# Substitutions in a minibinder directed at a pierisin-like domain-containing protein

The target was a pierisin-like domain-containing protein from Streptomycetaceae.

Target sequence: MITSRSRQRAAAVALSVVAVLVPVTTTEAAPTVSAPAVSAPATGAPTLTGPTLTSAAVAAAERCPAVKDPLSAAADRRVDVDRITPTPSWRTNCKQLYRADSRPPEIVFEQGFHPKATLDGQYDVEKYVLVNQPSPYVSTTYDHDLYKQWYKSGYNYYIDAPGGIDVNKTIGATHKWADQEEVAFPGGISRELIVGVCPVDKQKKTEIMTECLDNPHYKPWRG

Starting binder sequence: MLRDYIFIFWLLYRLYKEGDMEQFKKVAKKKYGVDVDDEDEYDRFLREFKKRAEDYFELLERR

Computed backbone of the complex, before any changes:
């Protein structure tokens, strides 16, 4: 276990060296846009004139597709959505979400986040939020800094996922955990929707920025 | 083939926007192998980073 993590870090260093050598050699052969793949607004598609252009640009920049499947983010799709109580207010934004968790990326990047009890857990959102217990949900937050309250977990995961249950809109914002700004995902979060992770320094209670990792399975779905 | 470090790139962008250039240099050195004490190499990296950051966020602007 521990030695695998050390080898993983060494492999990351080796990849960095290879990446440096290869791009330099090939990109100098031609000025054919070794620039970033998105360097040109590759949408050379004609844009409309002035006011129409502004409106189209704003609409394109605000893309957050409507979620048709409440389980679209789920790692475990066996959740019975009709059992969710109270009737959920589904999240409609695409804001970055976060999760403090004790499992290392060697596990989470491969498995995603699975709920503890998909079928026989606590389906009532309010009871789940007020009392930590097995449930079909995996909790996230809009608050990047919430991990500081859970710094002993050791990892702060970054999530770009569709939907989820907006807890405060579902059960009201007067409960004692309202400041967690929670979004609960029935069925959990599949590995393709995890952007990356930052380990947390337990003494400083801050992310160790130099040790953050990309999730190689992350698949951008909005663009 | 180079892997796309989407998350690490966002991290550098956040650090740059916040003005935390001490951490920016540490992350750039650790993840991209930049010799941040070589003024010419660091300046080239910083220019490329800024160019990619502008292009990347203009294309994906959802904030």

All structures and effects came from computational prediction, and none was confirmed by experiment.

## Helix 1 of the binder

For the first candidate, p.Phe7Asn, the predicted interface with the target was far worse than that of the starting design, the initial running best. Binder Phe7 had rested against target strand residues Tyr158 and Val195 to Cys198 and loop residues Cys212 to Asp214, with a backbone hydrogen bond to Asp214. With asparagine, no reliable binding arrangement emerged, probably because a small polar amide could not cover this largely nonpolar surface.

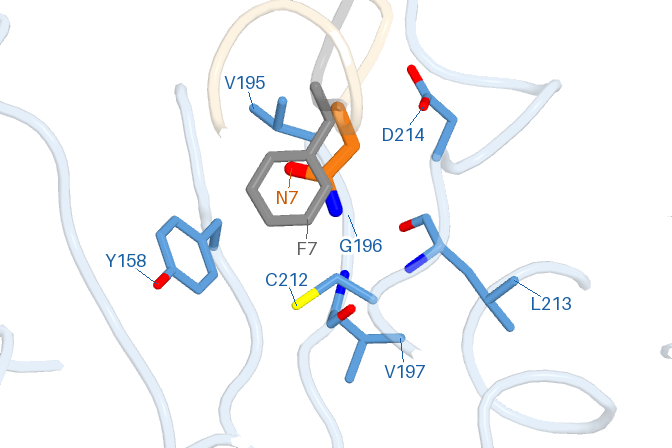
The p.Phe7Asn substitution, with the old side chain gray, the new one orange and target residues, including Tyr158, Val197 and Asp214, blue. In every panel, a dashed line is a polar contact in that particular model; the discussion ignores those that don't recur across predictions.

The next substitution, p.Ile8His, seemed to hurt predicted binding. Binder Ile8 had leaned on target Cys212, whereas histidine hydrogen-bonded to the target's Cys212 backbone and to Asp214, and touched Leu213. However, the binder shifted and lost the hydrogen bonds from its Phe7 backbone and Lys31 to those same partners. The new polar contacts apparently failed to repay that loss.

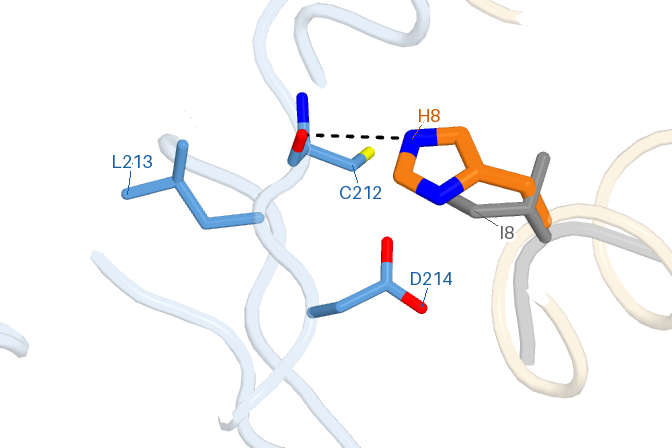
The p.Ile8His substitution beside target Cys212, Leu213 and Asp214.

Candidate p.Phe7Val behaved in the prediction as a severely compromised binder. It could not be placed with confidence on the surface that Phe7 had covered. Since valine is nonpolar and fared as poorly as asparagine, the position seemed to require the size or flat shape of the aromatic ring, for which hydrophobicity alone was no substitute.

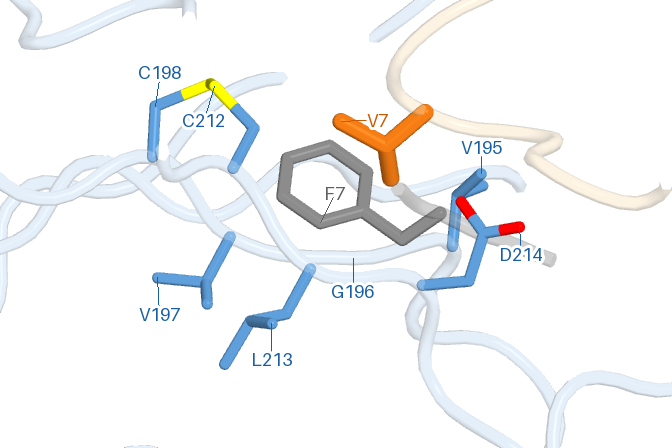
The p.Phe7Val substitution with target Val195 to Cys198 and Cys212 to Asp214.

## Helix 3 and the contacts with target Cys212

The combination of p.Lys31Ala, p.Glu48Gln and p.Tyr56Gly was predicted to be strongly affinity-reducing, and it yielded no dependable complex. Alanine could not supply the hydrogen bond from binder Lys31, in helix 2, to the backbone of target Cys212. Binder Glu48 and Tyr56 had made no lasting target contact, although glycine may have destabilized helix 3. The individual effects could not be separated.

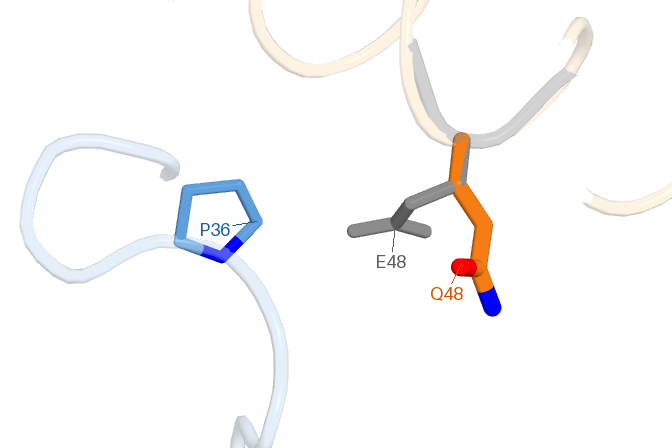
The p.Glu48Gln substitution with target Pro36.

Computationally, the binder carrying p.Arg62Pro bound unfavorably compared with the running best. Neither residue at position 62 engaged the target consistently, although the binder moved and its Arg3 met target Pro216. The contacts did not explain the decline; proline, which lacks a backbone amide hydrogen, may have disturbed the end of helix 3.

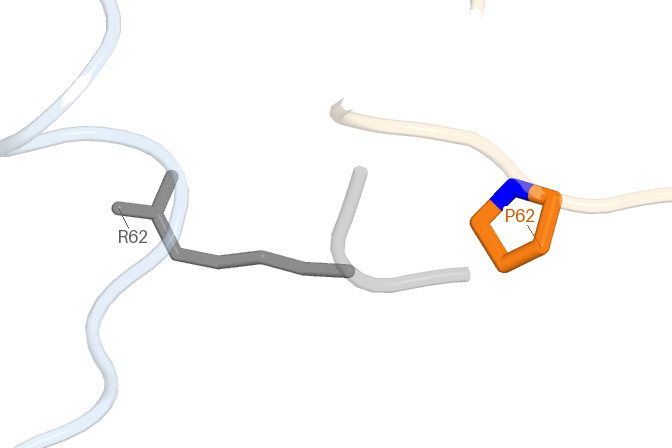
The p.Arg62Pro substitution, with no target residue near enough to be drawn.

After p.Leu11Trp, p.Leu59Met and p.Arg62Met, predicted binding was far worse than that of the running best, and the binder's placement became uncertain. Of the three original residues, only Leu11 had held a steady target contact, against Cys212. Crowding of that loop by the bulky indole was a plausible cause, but the tryptophan was never tested alone.

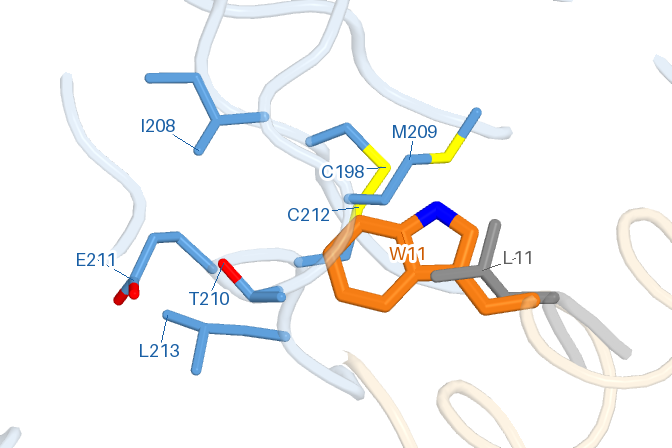
The p.Leu11Trp substitution with target Cys198 and Ile208 to Leu213.

For the candidate combining p.Lys31Trp, p.Asp55Thr and p.Arg62Trp, the modelled interface bound far worse, with no trustworthy orientation. Binder Asp55 and Arg62 had lacked stable target partners, so suspicion fell on the lysine's hydrogen bond to target Cys212, which a rigid ring would struggle to reproduce. Once again, the accompanying substitutions prevented a firm attribution.

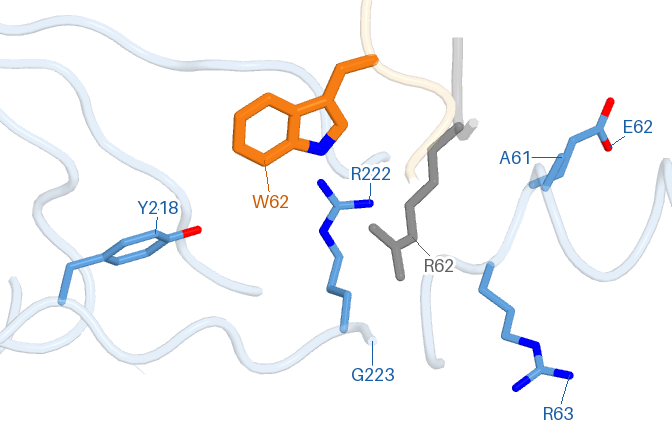
The p.Arg62Trp substitution among target residues including Ala61, Tyr218 and Arg222.

The single substitution p.Arg52Leu seemed not to matter for predicted binding. Binder Arg52 had had no regular partner on the target, while leucine settled against target Leu48 as the binder shifted. This added nonpolar contact brought no evident benefit, and the starting design remained the running best.

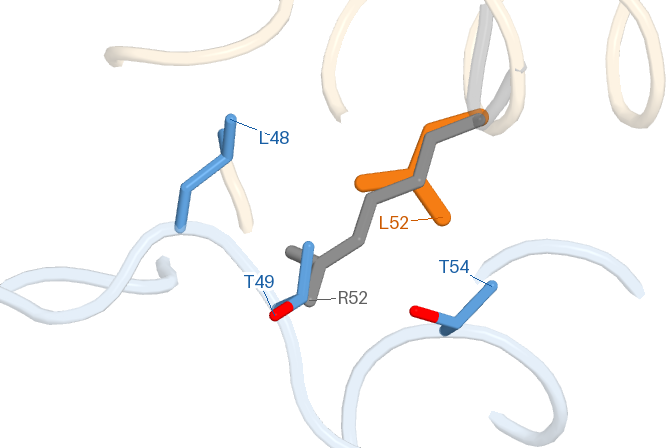
The p.Arg52Leu substitution near target Leu48, Thr49 and Thr54.

## The surface around target Glu207 and Glu211

The candidate with p.Leu15Ile, p.Lys26Ala and p.Lys30Arg behaved computationally as a binder equivalent to the running best, and was not retained. Binder Arg30 preserved the lysine's packing against target Thr210 and its salt bridge with Glu211, suggesting that either long cationic side chain sufficed. Binder Ile15 lay more firmly against target Met209 than leucine had, and binder Gln23 joined it after a shift. Position 26 only grazed target Thr210 in both designs.

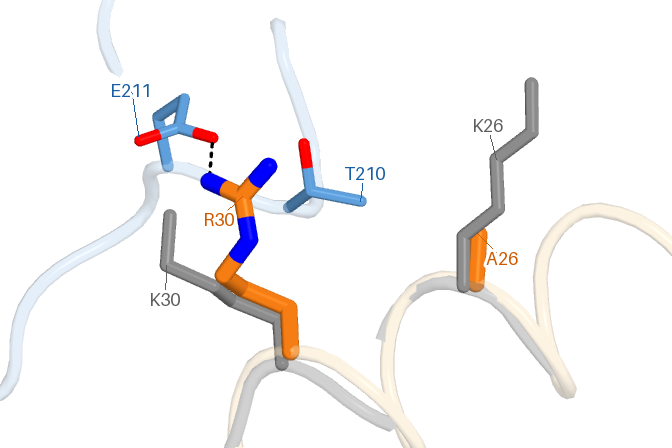
The p.Lys30Arg and p.Lys26Ala substitutions with target Thr210 and Glu211.

The prediction marked p.Arg14Tyr as strongly affinity-reducing. Binder Arg14 had hydrogen-bonded to target His144 and Tyr158, lain against that histidine and formed a salt bridge with target Glu207. The tyrosine candidate found no convincing placement. A neutral ring with one hydroxyl presumably could not replace the reach, charge and multiple hydrogen-bond donors of arginine.

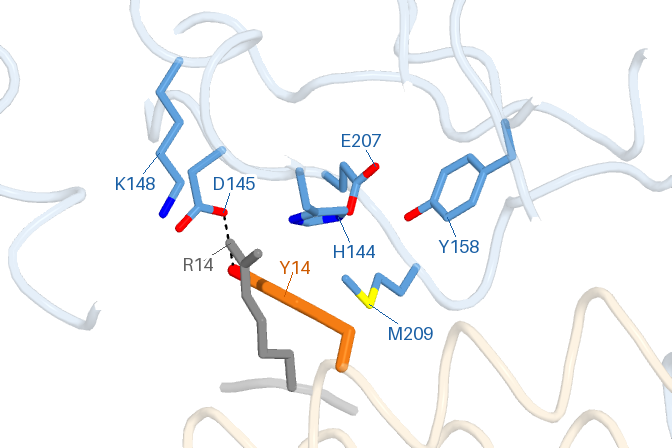
The p.Arg14Tyr substitution among target residues including His144, Tyr158 and Glu207.

## The chain ends and the interface periphery

Computationally, the binder carrying p.Tyr5Met bound favorably compared with the running best, and took its place. In the binder's N-terminal loop, both tyrosine and methionine merely brushed target Asp214. The binder adopted a different orientation, but the local contacts did not account for the gain.

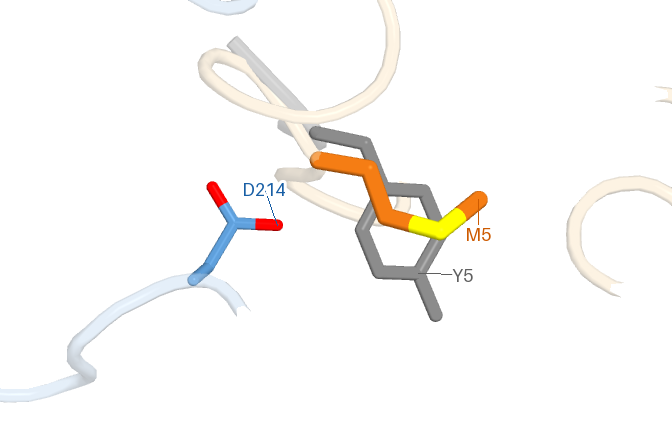
The p.Tyr5Met substitution beside target Asp214.

After p.Met5Leu, predicted binding was worse than that of the new running best. Leucine made the same marginal contact with target Asp214, and the orientation changed again. Methionine was therefore kept. Its advantage over both tyrosine and leucine may have reflected its flexible, unbranched chain more than its hydrophobicity.

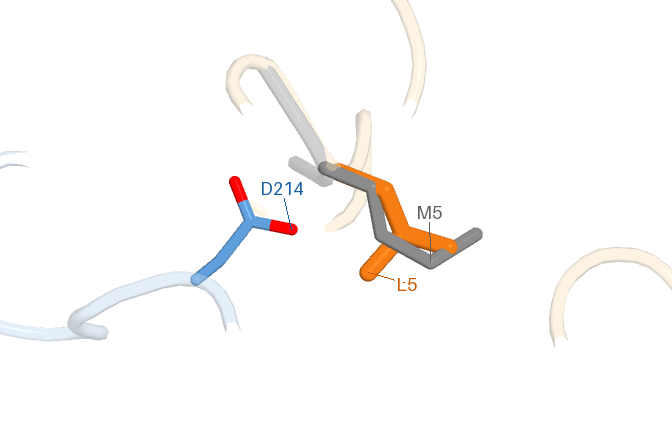
The p.Met5Leu substitution beside target Asp214.

For the p.Glu58Asp candidate, the interface was predicted to bind essentially no differently. Binder Glu58 had only skimmed target Val58, and the shorter aspartate made no persistent contact in a differently oriented complex. That glancing interaction appeared dispensable, and the running best stood.

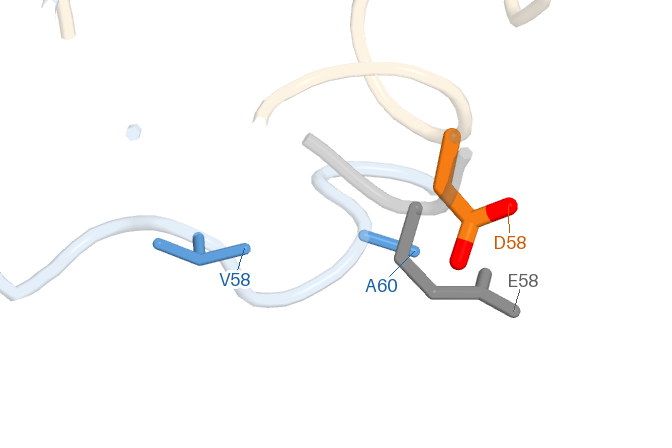
The p.Glu58Asp substitution near target Val58 and Ala60.

Together, p.Leu2Phe, p.Tyr56Met and p.Arg63Met seemed to help predicted binding, and all three were carried forward. Binder positions 2 and 56 gave up their packing against target Leu48 and Leu53, respectively. Position 63 stayed in faint contact with target Gln96 and Val195, exchanging Tyr218 for Arg222. As the binder shifted, its Arg62 gained backbone-mediated hydrogen bonding with target Arg222, while its Arg14 lost the hydrogen bond to target His144 and the salt bridge with Glu207. These mixed changes offered no clear explanation, and no single substitution could be credited.

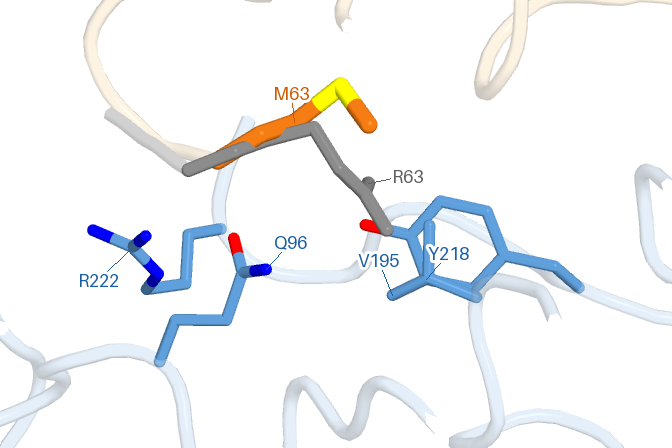
The p.Arg63Met substitution with target Gln96, Val195, Tyr218 and Arg222.

Candidate p.Ile6Pro behaved as an improved binder in the prediction and became the running best. Binder Ile6 had made a backbone hydrogen bond to target Asp214 and rested on Tyr218, whereas proline scarcely reached Asp214. In the shifted complex, binder Arg14 recovered its bonds to target His144 and Glu207. Meanwhile, binder Phe57 left target Ala57, and binder Arg62 lost its packing against target Arg222 and a hydrogen bond to that residue's backbone. Proline is often well accommodated at the start of a helix, and here it may have set helix 1 in a position that suited Arg14.

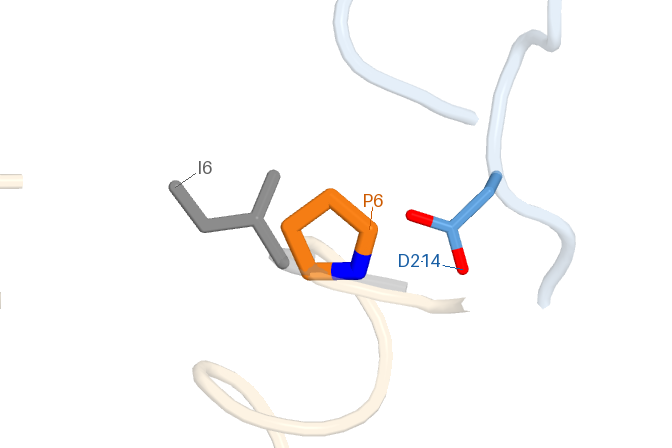
The p.Ile6Pro substitution beside target Asp214.

The set comprising p.Met5Tyr, p.Met56Phe and p.Glu58Tyr was computed to be affinity-reducing. The binder sat differently, yet its position 5 still only brushed target Asp214, position 56 remained unengaged, and Tyr58 just reached target Val58. The decline agreed with the earlier preference for Met5, although that reversion was not isolated here.

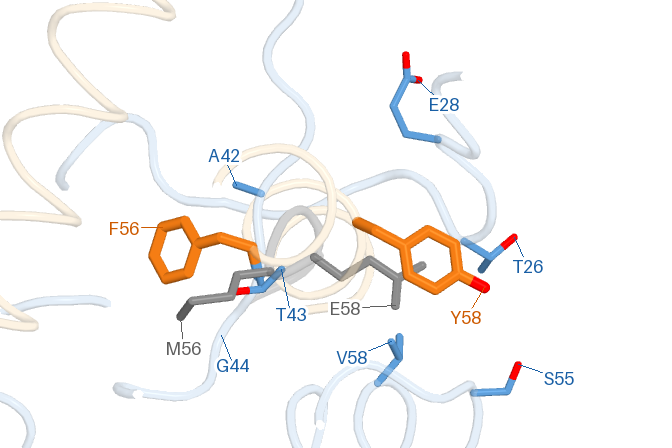
The p.Glu58Tyr and p.Met56Phe substitutions with target residues including Thr43, Ser55 and Val58.

## The target loop from Met209 to Cys212

Computationally, the binder carrying p.Leu11Val, p.Lys17Arg and p.Glu58Asp bound less favorably than the running best. Binder Val11 retained the leucine's contacts with target Met209 and Cys212, position 17 lost a light touch on target Thr43, and position 58 stayed free. A shift also brought binder Phe7 against target Cys212. Because p.Glu58Asp had been neutral in an earlier background, the other two substitutions were likelier causes, perhaps through looser packing by the shorter valine.

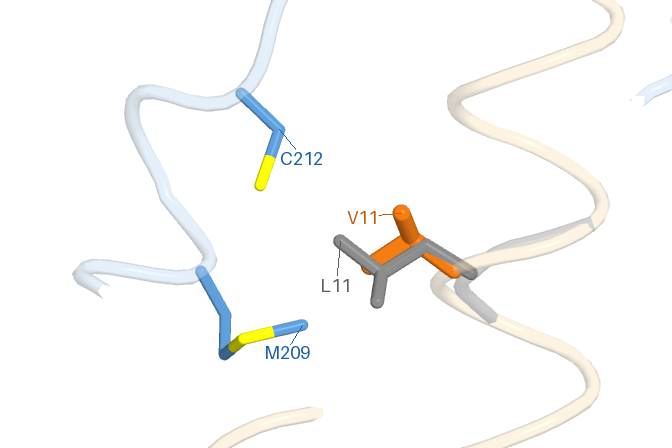
The p.Leu11Val substitution with target Met209 and Cys212.

After p.Lys31Arg, p.Arg52Glu and p.Asp55Ala, predicted binding was far worse than that of the running best. Binder Arg31 kept the hydrogen bond to the target's Cys212 backbone, binder Glu52 newly grazed target Leu53, and position 55 remained without a partner. The binder shifted, bringing its Phe7, Leu11 and Met56 against target Cys212, Cys198 and Leu53, respectively, and separating its Arg62 from the like charge of target Arg222. These apparently benign changes left the large loss unexplained.

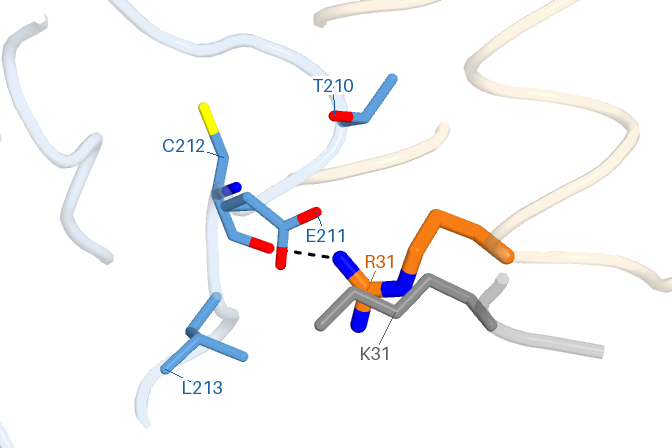
The p.Lys31Arg substitution with target Thr210, Glu211, Cys212 and Leu213.

## The interface as a whole

The best design overall carried p.Leu2Phe, p.Tyr5Met, p.Ile6Pro, p.Tyr56Met and p.Arg63Met. Its interface was modelled with confidence, and it was predicted to bind far better than the starting design.

Final binder sequence: MFRDMPFIFWLLYRLYKEGDMEQFKKVAKKKYGVDVDDEDEYDRFLREFKKRAEDMFELLERM

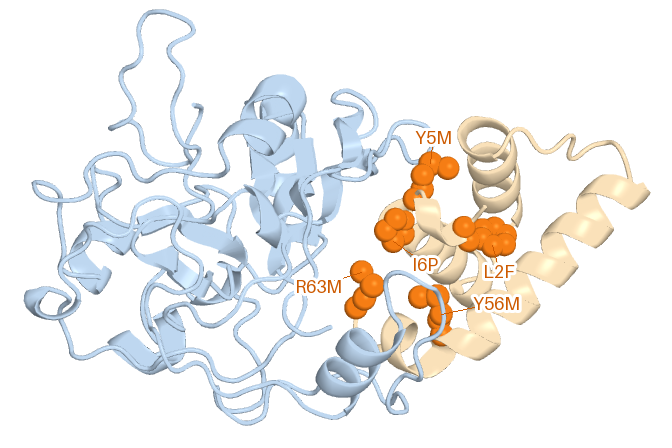
The final complex, with the target pale blue, the binder pale orange and side chains differing from the start shown as orange spheres.

The predictions favored conserving the central contacts of helices 1 and 2. In helix 1, binder Phe7 laid a large aromatic ring over target Tyr158 and Val195 to Cys198, and binder Arg14 offered a long cationic side chain to target His144 and Glu207. Aliphatic side chains suited binder positions 8 and 11, against target Cys212 and, for Leu11, Met209, although Leu11 was varied only in combinations. Binder Trp10, against target Tyr158, was never varied.

In helix 2, binder Val27, also untested, covered target Met209 and Thr210, and either lysine or arginine at position 30 paired with target Glu211. Lysine remained the safest choice at position 31, facing the backbone of target Cys212, since every combination that replaced it was predicted to bind far worse.

The predicted gains arose at the margins, from Met5, Pro6 and the joint change at binder positions 2, 56 and 63. The predictions argued against a small residue at position 7, histidine at 8, tyrosine at 14 and proline at 62, and against assuming that added contacts alone would make a better binder.